The target was a glutaredoxin domain-containing protein from Alphaproteobacteria, and the sequence used may represent a single domain of it. The site lay mainly in the C-terminal half, where helices meet short β-strands and their adjoining loops.

Target sequence: MGVEIYTKDSCMFCKKAKEMFQENGIPYQEHDVSTVAKFKAMQDRITGAKTVPQIIIDGHLIGGFEVLDAHKEAIFAKLKKTRASG

Starting nanobody (VHH) sequence: QVQLVESGGGLVQSGDSLRLSCTASGRISDFDFLGWYRQAPGKRRELVADINSDGKIRYADSVKGRFTISRDNTKDTVYLQMNSLKPEDTAVYYCNAVDLDIFRNYWGKGTQVTVSS

Structure prediction before any mutation:
């Protein structure tokens, strides 16, 4: 599994989230949901999602930007640890 | 599979106090972070306070000195004591738990706090 980020064009918090993963050397798959159909598809997968970004790590929803930002040191420390053994 | 249930919200006047409680269906000692977020109308959800597994506590600058977070592991409950409440504190308050061993994040359904002037 890996990191997936759901994003829209012209989304500042999406840019900030991607920058965090890039600065920490953590690869991620980006899902652009700028169309209504793609946004609805995201909502079908992530029940209750109303905003972007949405961050999924190893198949589990960690949340949006507010959770990522609040816990960024711990999240990236865990991600680096779990990826470094490979 | 972990459920978080908040209580203690309500309508109060500026300067009043409220105590929020959040009870977990699982052991709160198993989480890396336990805390409270809030969402005011038209705003994004923001962190209010949390406790990490080492017992370190964080507060948003806007509540520091007025709010106190605590926990009781024997009751699997986390508390938010809110003193000197202001109209700006009006929001839905959400209990939050984070388990980084599996990268899971749990939310309660929220409790409304309304502070009138």

All structures and outcomes described here were computed from models of the binding interface, not measured. Residues are numbered sequentially along each chain, not by an antibody scheme. Each mutant was made from, and compared with, the best design up to that point, termed the parent, and replaced it only by ranking higher.

In the starting model, binder CDR3 placed L100 against target A74 and I75, and F103 against target I57, K78 and L79. Binder D101 formed a salt bridge with target K78, while R104 and N105 hydrogen-bonded to target H60 and the I62 backbone, respectively. CDR1, CDR2 and the framework supplied further contacts.

Mutant 1 combined N96Y and L100E in CDR3 and ranked far higher than the starting design, becoming the parent. Whereas N96 had only grazed target H71, the longer tyrosine hydrogen-bonded to it and lay against both V67 and H71. E100 gave up the leucine's contacts with target A74 and I75, but binder I102 reached target H71 and A74, and framework R45 gained a salt bridge with target E66. The contributions of the two substitutions could not be separated.

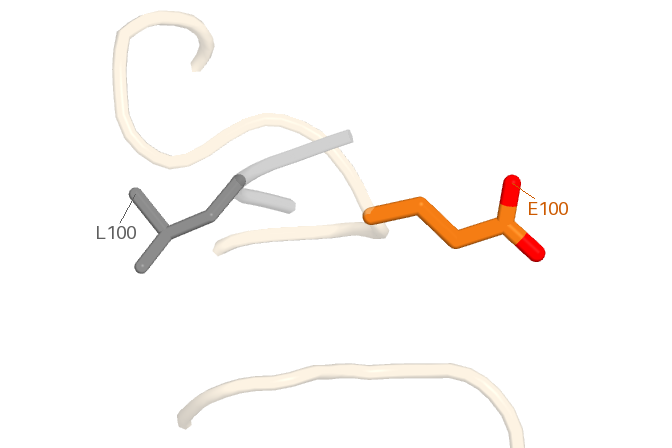
L100E is shown with the old binder laid onto the new pose, the old side chain gray and the new one orange; target residues, blue in close-ups, are too distant to appear here. In every panel, a dashed line is a polar contact in that particular model; only those that persist from model to model count as bonds in the text.

Mutant 2, carrying I57P in CDR2 with E100L and N105G in CDR3, was predicted to bind better and replaced the parent. The restored leucine again met target A74 and I75, a nonpolar patch suited to its side chain. N105 had hydrogen-bonded to the backbone of target I62; glycine instead bonded main chain to main chain with target L61, as paired strands do. Binder position 57 made no lasting target contact in either form.

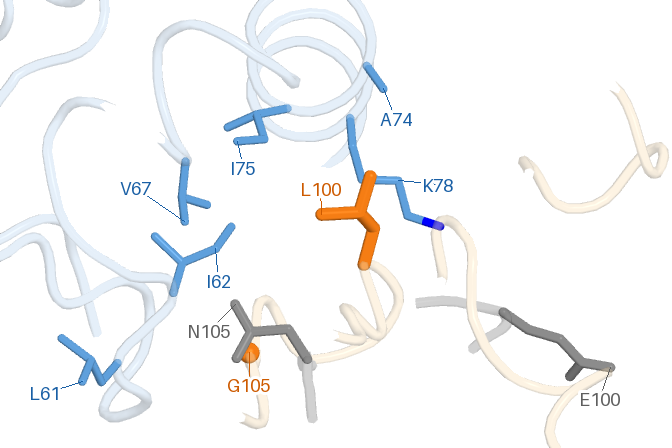
N105G and E100L are shown with target L61, I62, V67, A74, I75 and K78.

The CDR3 substitutions I102M and G105D made mutant 3 much less likely to bind, by the model, and were discarded. Methionine only brushed target H60, on which isoleucine had rested. D105 exchanged the main-chain bond with target L61 for a hydrogen bond to the G63 backbone. A side chain here may have disturbed the close approach of the two backbones, although I102M could also have contributed.

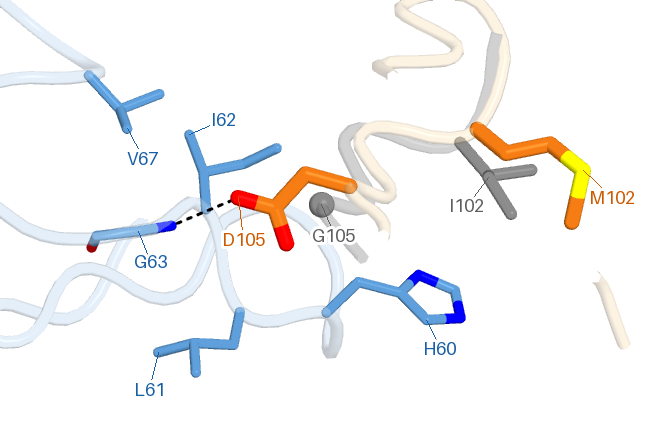
G105D and I102M appear beside target H60, L61, I62, G63 and V67.

Mutant 4, the single reversion Y96N, outperformed the parent in silico and took its place. The tyrosine had contacted target V67 and H71 and hydrogen-bonded to the I62 backbone, whereas asparagine scarcely reached V67. Binder L47, R58 and V98 also lost interactions. The contacts therefore did not explain the gain, but tyrosine was evidently unnecessary in this background.

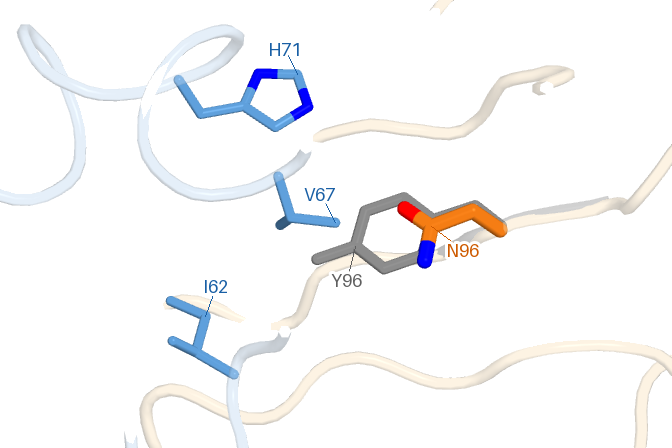
Y96N is shown with target I62, V67 and H71.

Mutant 5 paired D54E in CDR2 with D99T in CDR3 and ranked about level with the parent, which was retained. Neither position engaged the target consistently before or after substitution, in keeping with the neutral result. Binder V98 regained contact with target I62 without evident benefit.

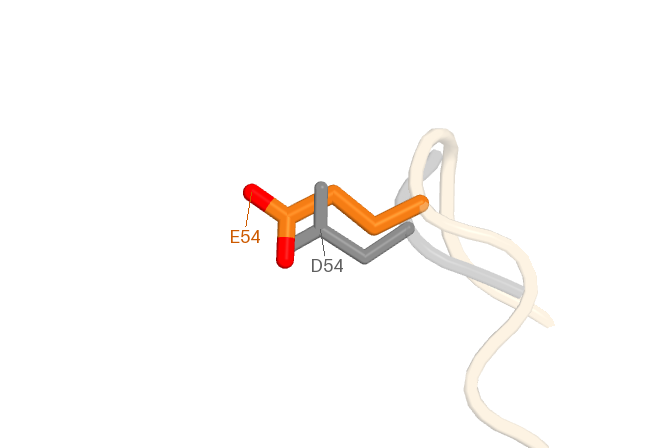
D54E is shown with no target residue near enough to be drawn.

With L100F, I102L and R104F in CDR3, mutant 6 was predicted to bind far worse. F100 extended beyond target A74 to H71 and I75, while binder F33 lost its contact with A74. F104 lay against target H60 as arginine had, but L102 met it more loosely than isoleucine. The ring at position 100 may have crowded the neighboring F33, though its effect was not isolated.

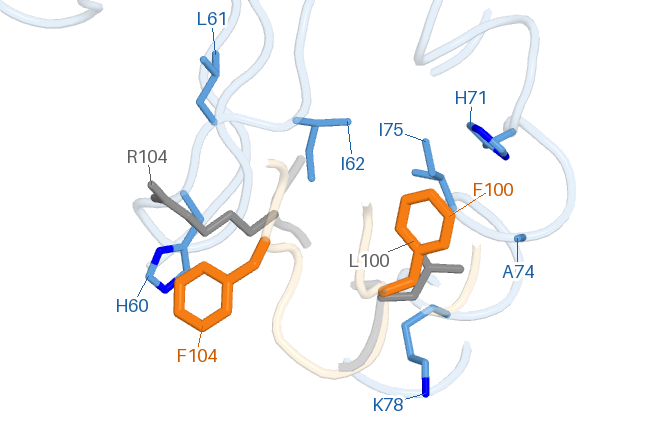
L100F and R104F are drawn with target H60, L61, I62, H71, A74, I75 and K78.

Mutant 7 introduced I102G and F103Y and ranked lower. Glycine left little of the isoleucine's contact with target H60. F103 had nestled among target I57, I62, K78 and L79; tyrosine kept most of these, added D58, and met I62 through a main-chain hydrogen bond instead. Either a more flexible loop or a hydroxyl in a largely nonpolar pocket could have accounted for the decline.

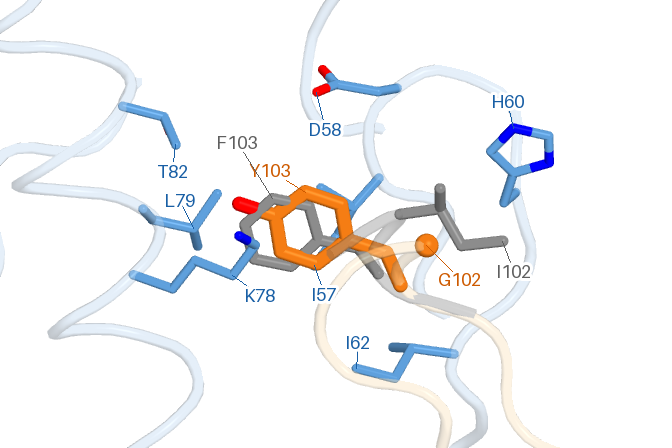
F103Y and I102G appear with target I57, D58, H60, I62, K78 and L79.

F33Y in CDR1 and F103I in CDR3 gave mutant 8, which underperformed the parent by a wide margin in silico. Y33 retained target H71 but lost A74. I103 touched all the phenylalanine's partners as well as target I75, so reach alone did not explain the result. A branched side chain may have filled this pocket less well than a flat ring.

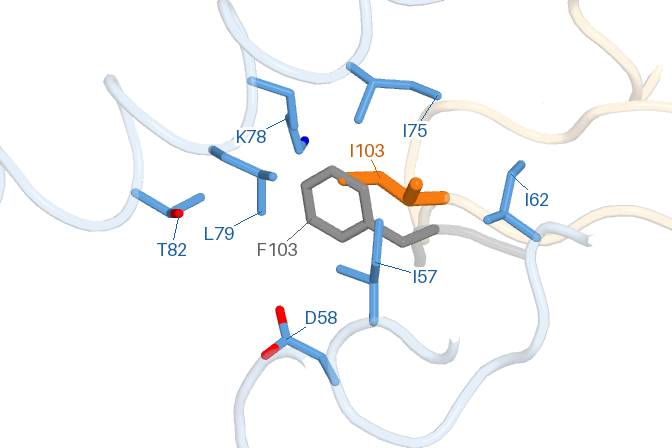
F103I is shown among target I57, I62, I75, K78 and L79.

Mutant 9, with V98T and G105H in CDR3, was far less likely to bind, by the model. T98 settled against target H71, which valine had only skimmed. H105 lay on target I62 and V67 but lacked the main-chain bond to L61. As in mutant 3, losing glycine and that bond accompanied a large decline, suggesting that side-chain contacts were a poor replacement.

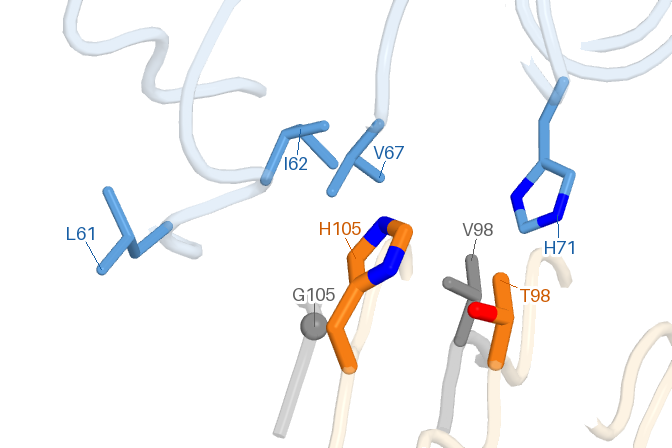
G105H and V98T are drawn with target L61, I62, V67 and H71.

Mutant 10 combined F33L, N96G and F103L and ranked far below the parent. L33 kept target H71 but no longer reached A74, and G96 lost a marginal contact with target V67. L103, like isoleucine before it, retained the pocket contacts and added target I75. Replacing both rings with smaller side chains may have loosened the fit, although N96G could have shared responsibility.

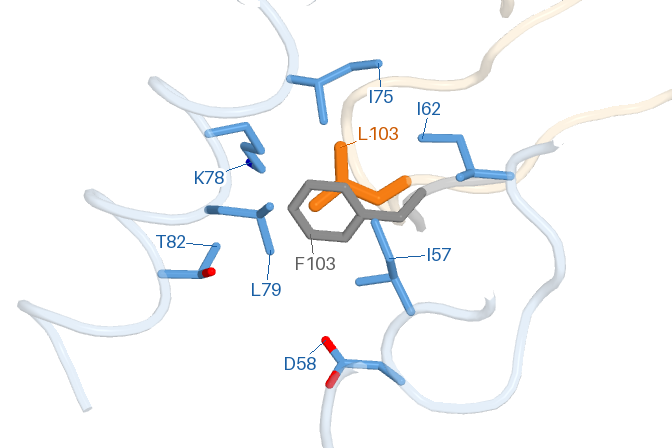
F103L appears among target I57, I62, I75, K78 and L79.

F33Y alone, in mutant 11, left predicted binding essentially unchanged and was not adopted. Tyrosine rested against target H71 and A74 just as phenylalanine had, so the added hydroxyl appeared to be tolerated. This pointed to F103I, alone or in combination, as the liability in mutant 8.

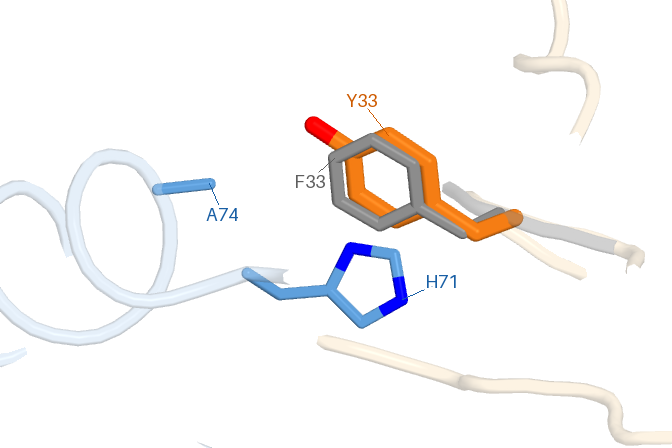
F33Y is shown beside target H71 and A74.

Mutant 12 carried L100I, F103I and R104Y and was predicted to bind much worse. I100 preserved the contact with target A74, and Y104 added target L61 to the arginine's contact with H60. I103 again occupied the phenylalanine's pocket and reached target I75. No lost contact explained the decline, but the recurrence of F103I was consistent with a preference for the ring's shape.

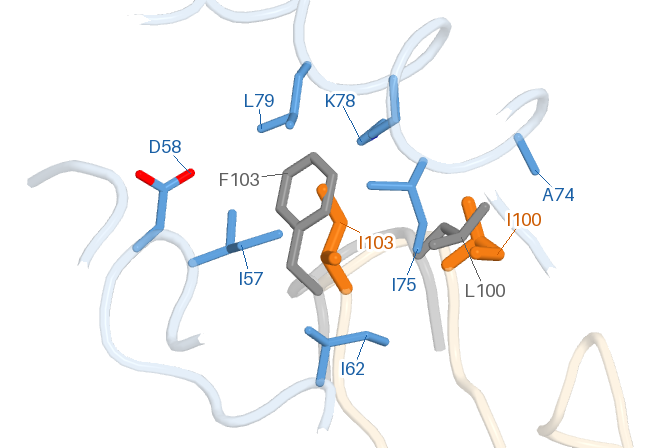
F103I and L100I are drawn with target I57, I62, A74, I75, K78 and L79.

The combination of F33L, V98T and I102F in mutant 13 strongly underperformed in silico. L33 again lost target A74, and F102 only skirted target I57 and H60, forgoing the isoleucine's closer fit on H60. T98, like valine, stayed at the fringe of the interface. New hydrogen bonds from binder Y37 and R58 to target H71 apparently did not compensate for the looser packing.

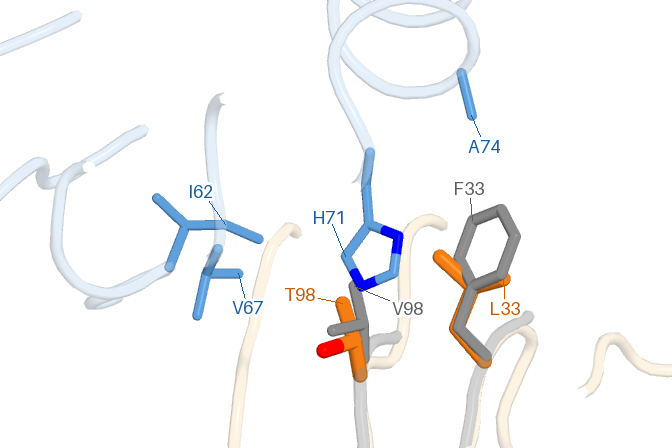
F33L and V98T appear with target I62, V67, H71 and A74.

Mutant 14, bearing D50Q in CDR2 with D101W and F103Y, ranked lower. Position 50 remained peripheral, near target H71. The uncharged tryptophan could not keep the aspartate's salt bridge and hardly touched target K78, while Y103 traded target I62 for D58. Both mutants containing Y103 thus fell below the parent, although neither tested it alone.

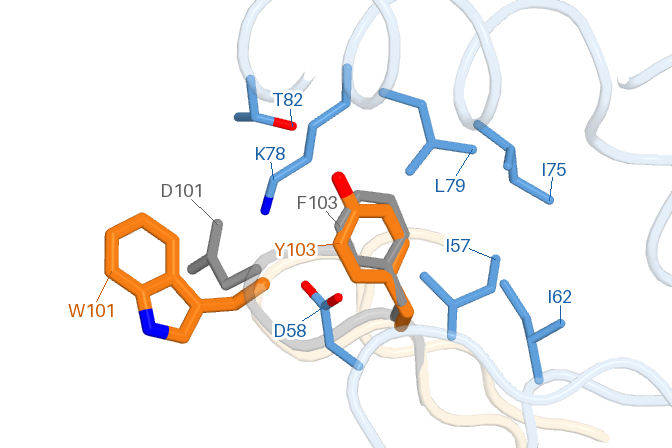
F103Y and D101W are shown with target I57, D58, I62, K78 and L79.

F33N and L100W together gave mutant 15, which was predicted to bind far worse. The small, polar N33 kept target H71 but not A74. W100 also left A74, lying instead against target I62, H71 and I75, and binder I102 lost its hold on target H60. The bulky indole may have displaced the loop, though the missing ring at position 33 was an equally plausible cause.

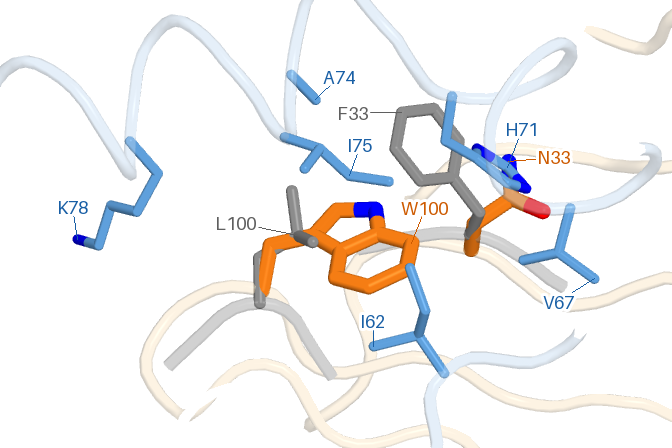
L100W and F33N are drawn with target I62, V67, H71, A74, I75 and K78.

D101S and F103L made mutant 16 less likely to bind, by the model. The short, neutral serine lost the salt bridge with target K78. Leucine stayed against target I57, K78 and L79 but exchanged I62 for I75. Either the missing charge pair or the altered pocket fit might have been responsible.

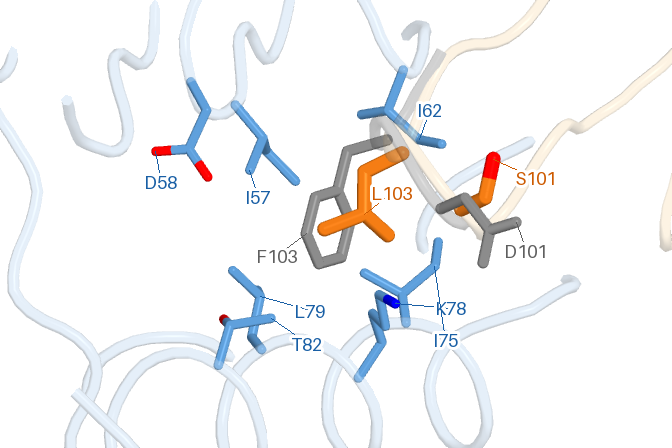
F103L and D101S appear with target I57, I62, I75, K78 and L79.

Mutant 17, the single substitution I102L, performed on a par with the parent in silico and was not carried forward. Leucine, an isomer of isoleucine, likewise rested on target H60. This suggested that L100F or R104F had driven the decline in mutant 6.

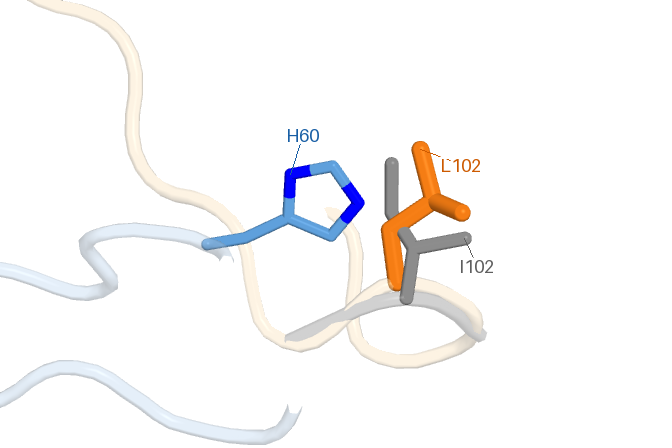
I102L is shown beside target H60.

With L100I and D101S, mutant 18 ranked about the same as the parent, which was kept. I100 held target A74 and added I75 and K78, while S101 again gave up the salt bridge. Either that bridge mattered little or the new contacts offset its loss, leaving F103L the likelier liability in mutant 16.

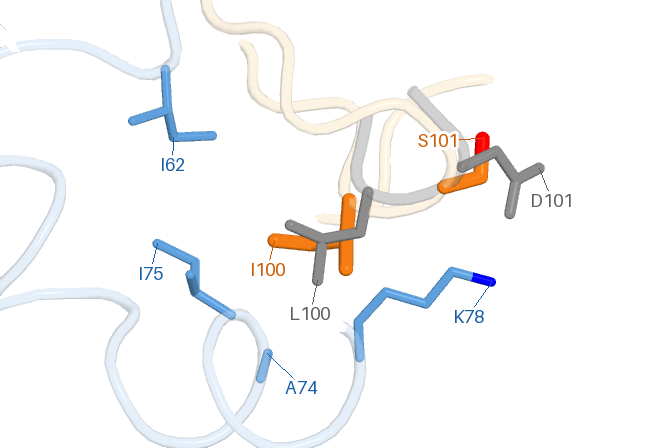
L100I and D101S are drawn with target I62, A74, I75 and K78.

L100S alone left mutant 19 far less likely to bind, by the model. Serine touched target K78 but lost the leucine's contact with A74, and a new contact between binder F103 and target I75 did not make up the difference. A small polar side chain probably covered this nonpolar patch poorly. Glutamate had been accommodated here in mutant 1, but alongside Y96 and with binder I102 covering A74 instead.

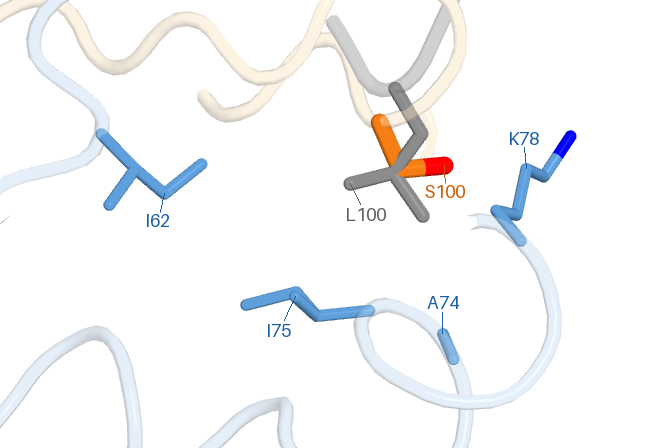
L100S appears with target I62, A74, I75 and K78.

The best design overall was mutant 4, which ranked far higher than the starting nanobody and had a confidently predicted interface. Because both substitutions of mutant 1 had been reverted, it differed from the start only by I57P and N105G. These arrived together, and only G105 contacted the target steadily.

Final sequence: QVQLVESGGGLVQSGDSLRLSCTASGRISDFDFLGWYRQAPGKRRELVADINSDGKPRYADSVKGRFTISRDNTKDTVYLQMNSLKPEDTAVYYCNAVDLDIFRGYWGKGTQVTVSS

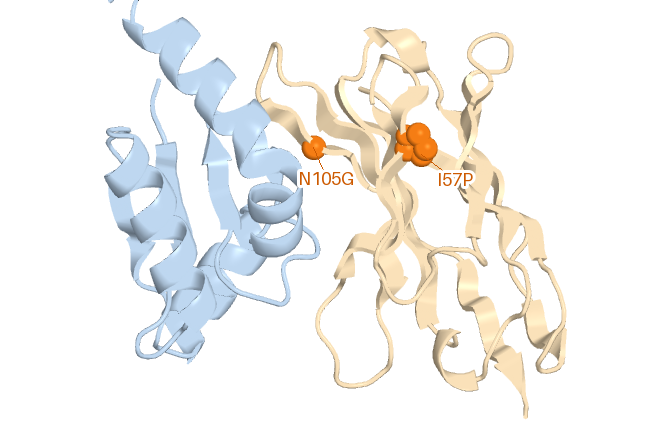
The whole final complex is shown with the target pale blue, the binder pale orange and the side chains that differ from the start as orange spheres.

Taken together, the predictions favored a binder whose CDR3 spanned the target's H60–I62 strand and its helical surface from H71 to L79. They preferred phenylalanine at binder position 103, in the pocket of target I57, I62, K78 and L79, and glycine at 105, pairing backbones with target L61. Leucine or isoleucine suited both position 100, against target A74, and position 102, against target H60. Position 33 accepted phenylalanine or tyrosine over target H71 and A74. The salt bridge from binder D101 to target K78 appeared replaceable. Framework contacts, including R45 with target E66 and W107 with target V67, completed the modelled interface but were not varied.

The clearest substitution to avoid was serine at position 100. On the weaker evidence of combined substitutions, the predictions also disfavored aromatic rings at 100, leucine or asparagine at 33, glycine, methionine or phenylalanine at 102, any tested replacement of F103, and aspartate or histidine at 105.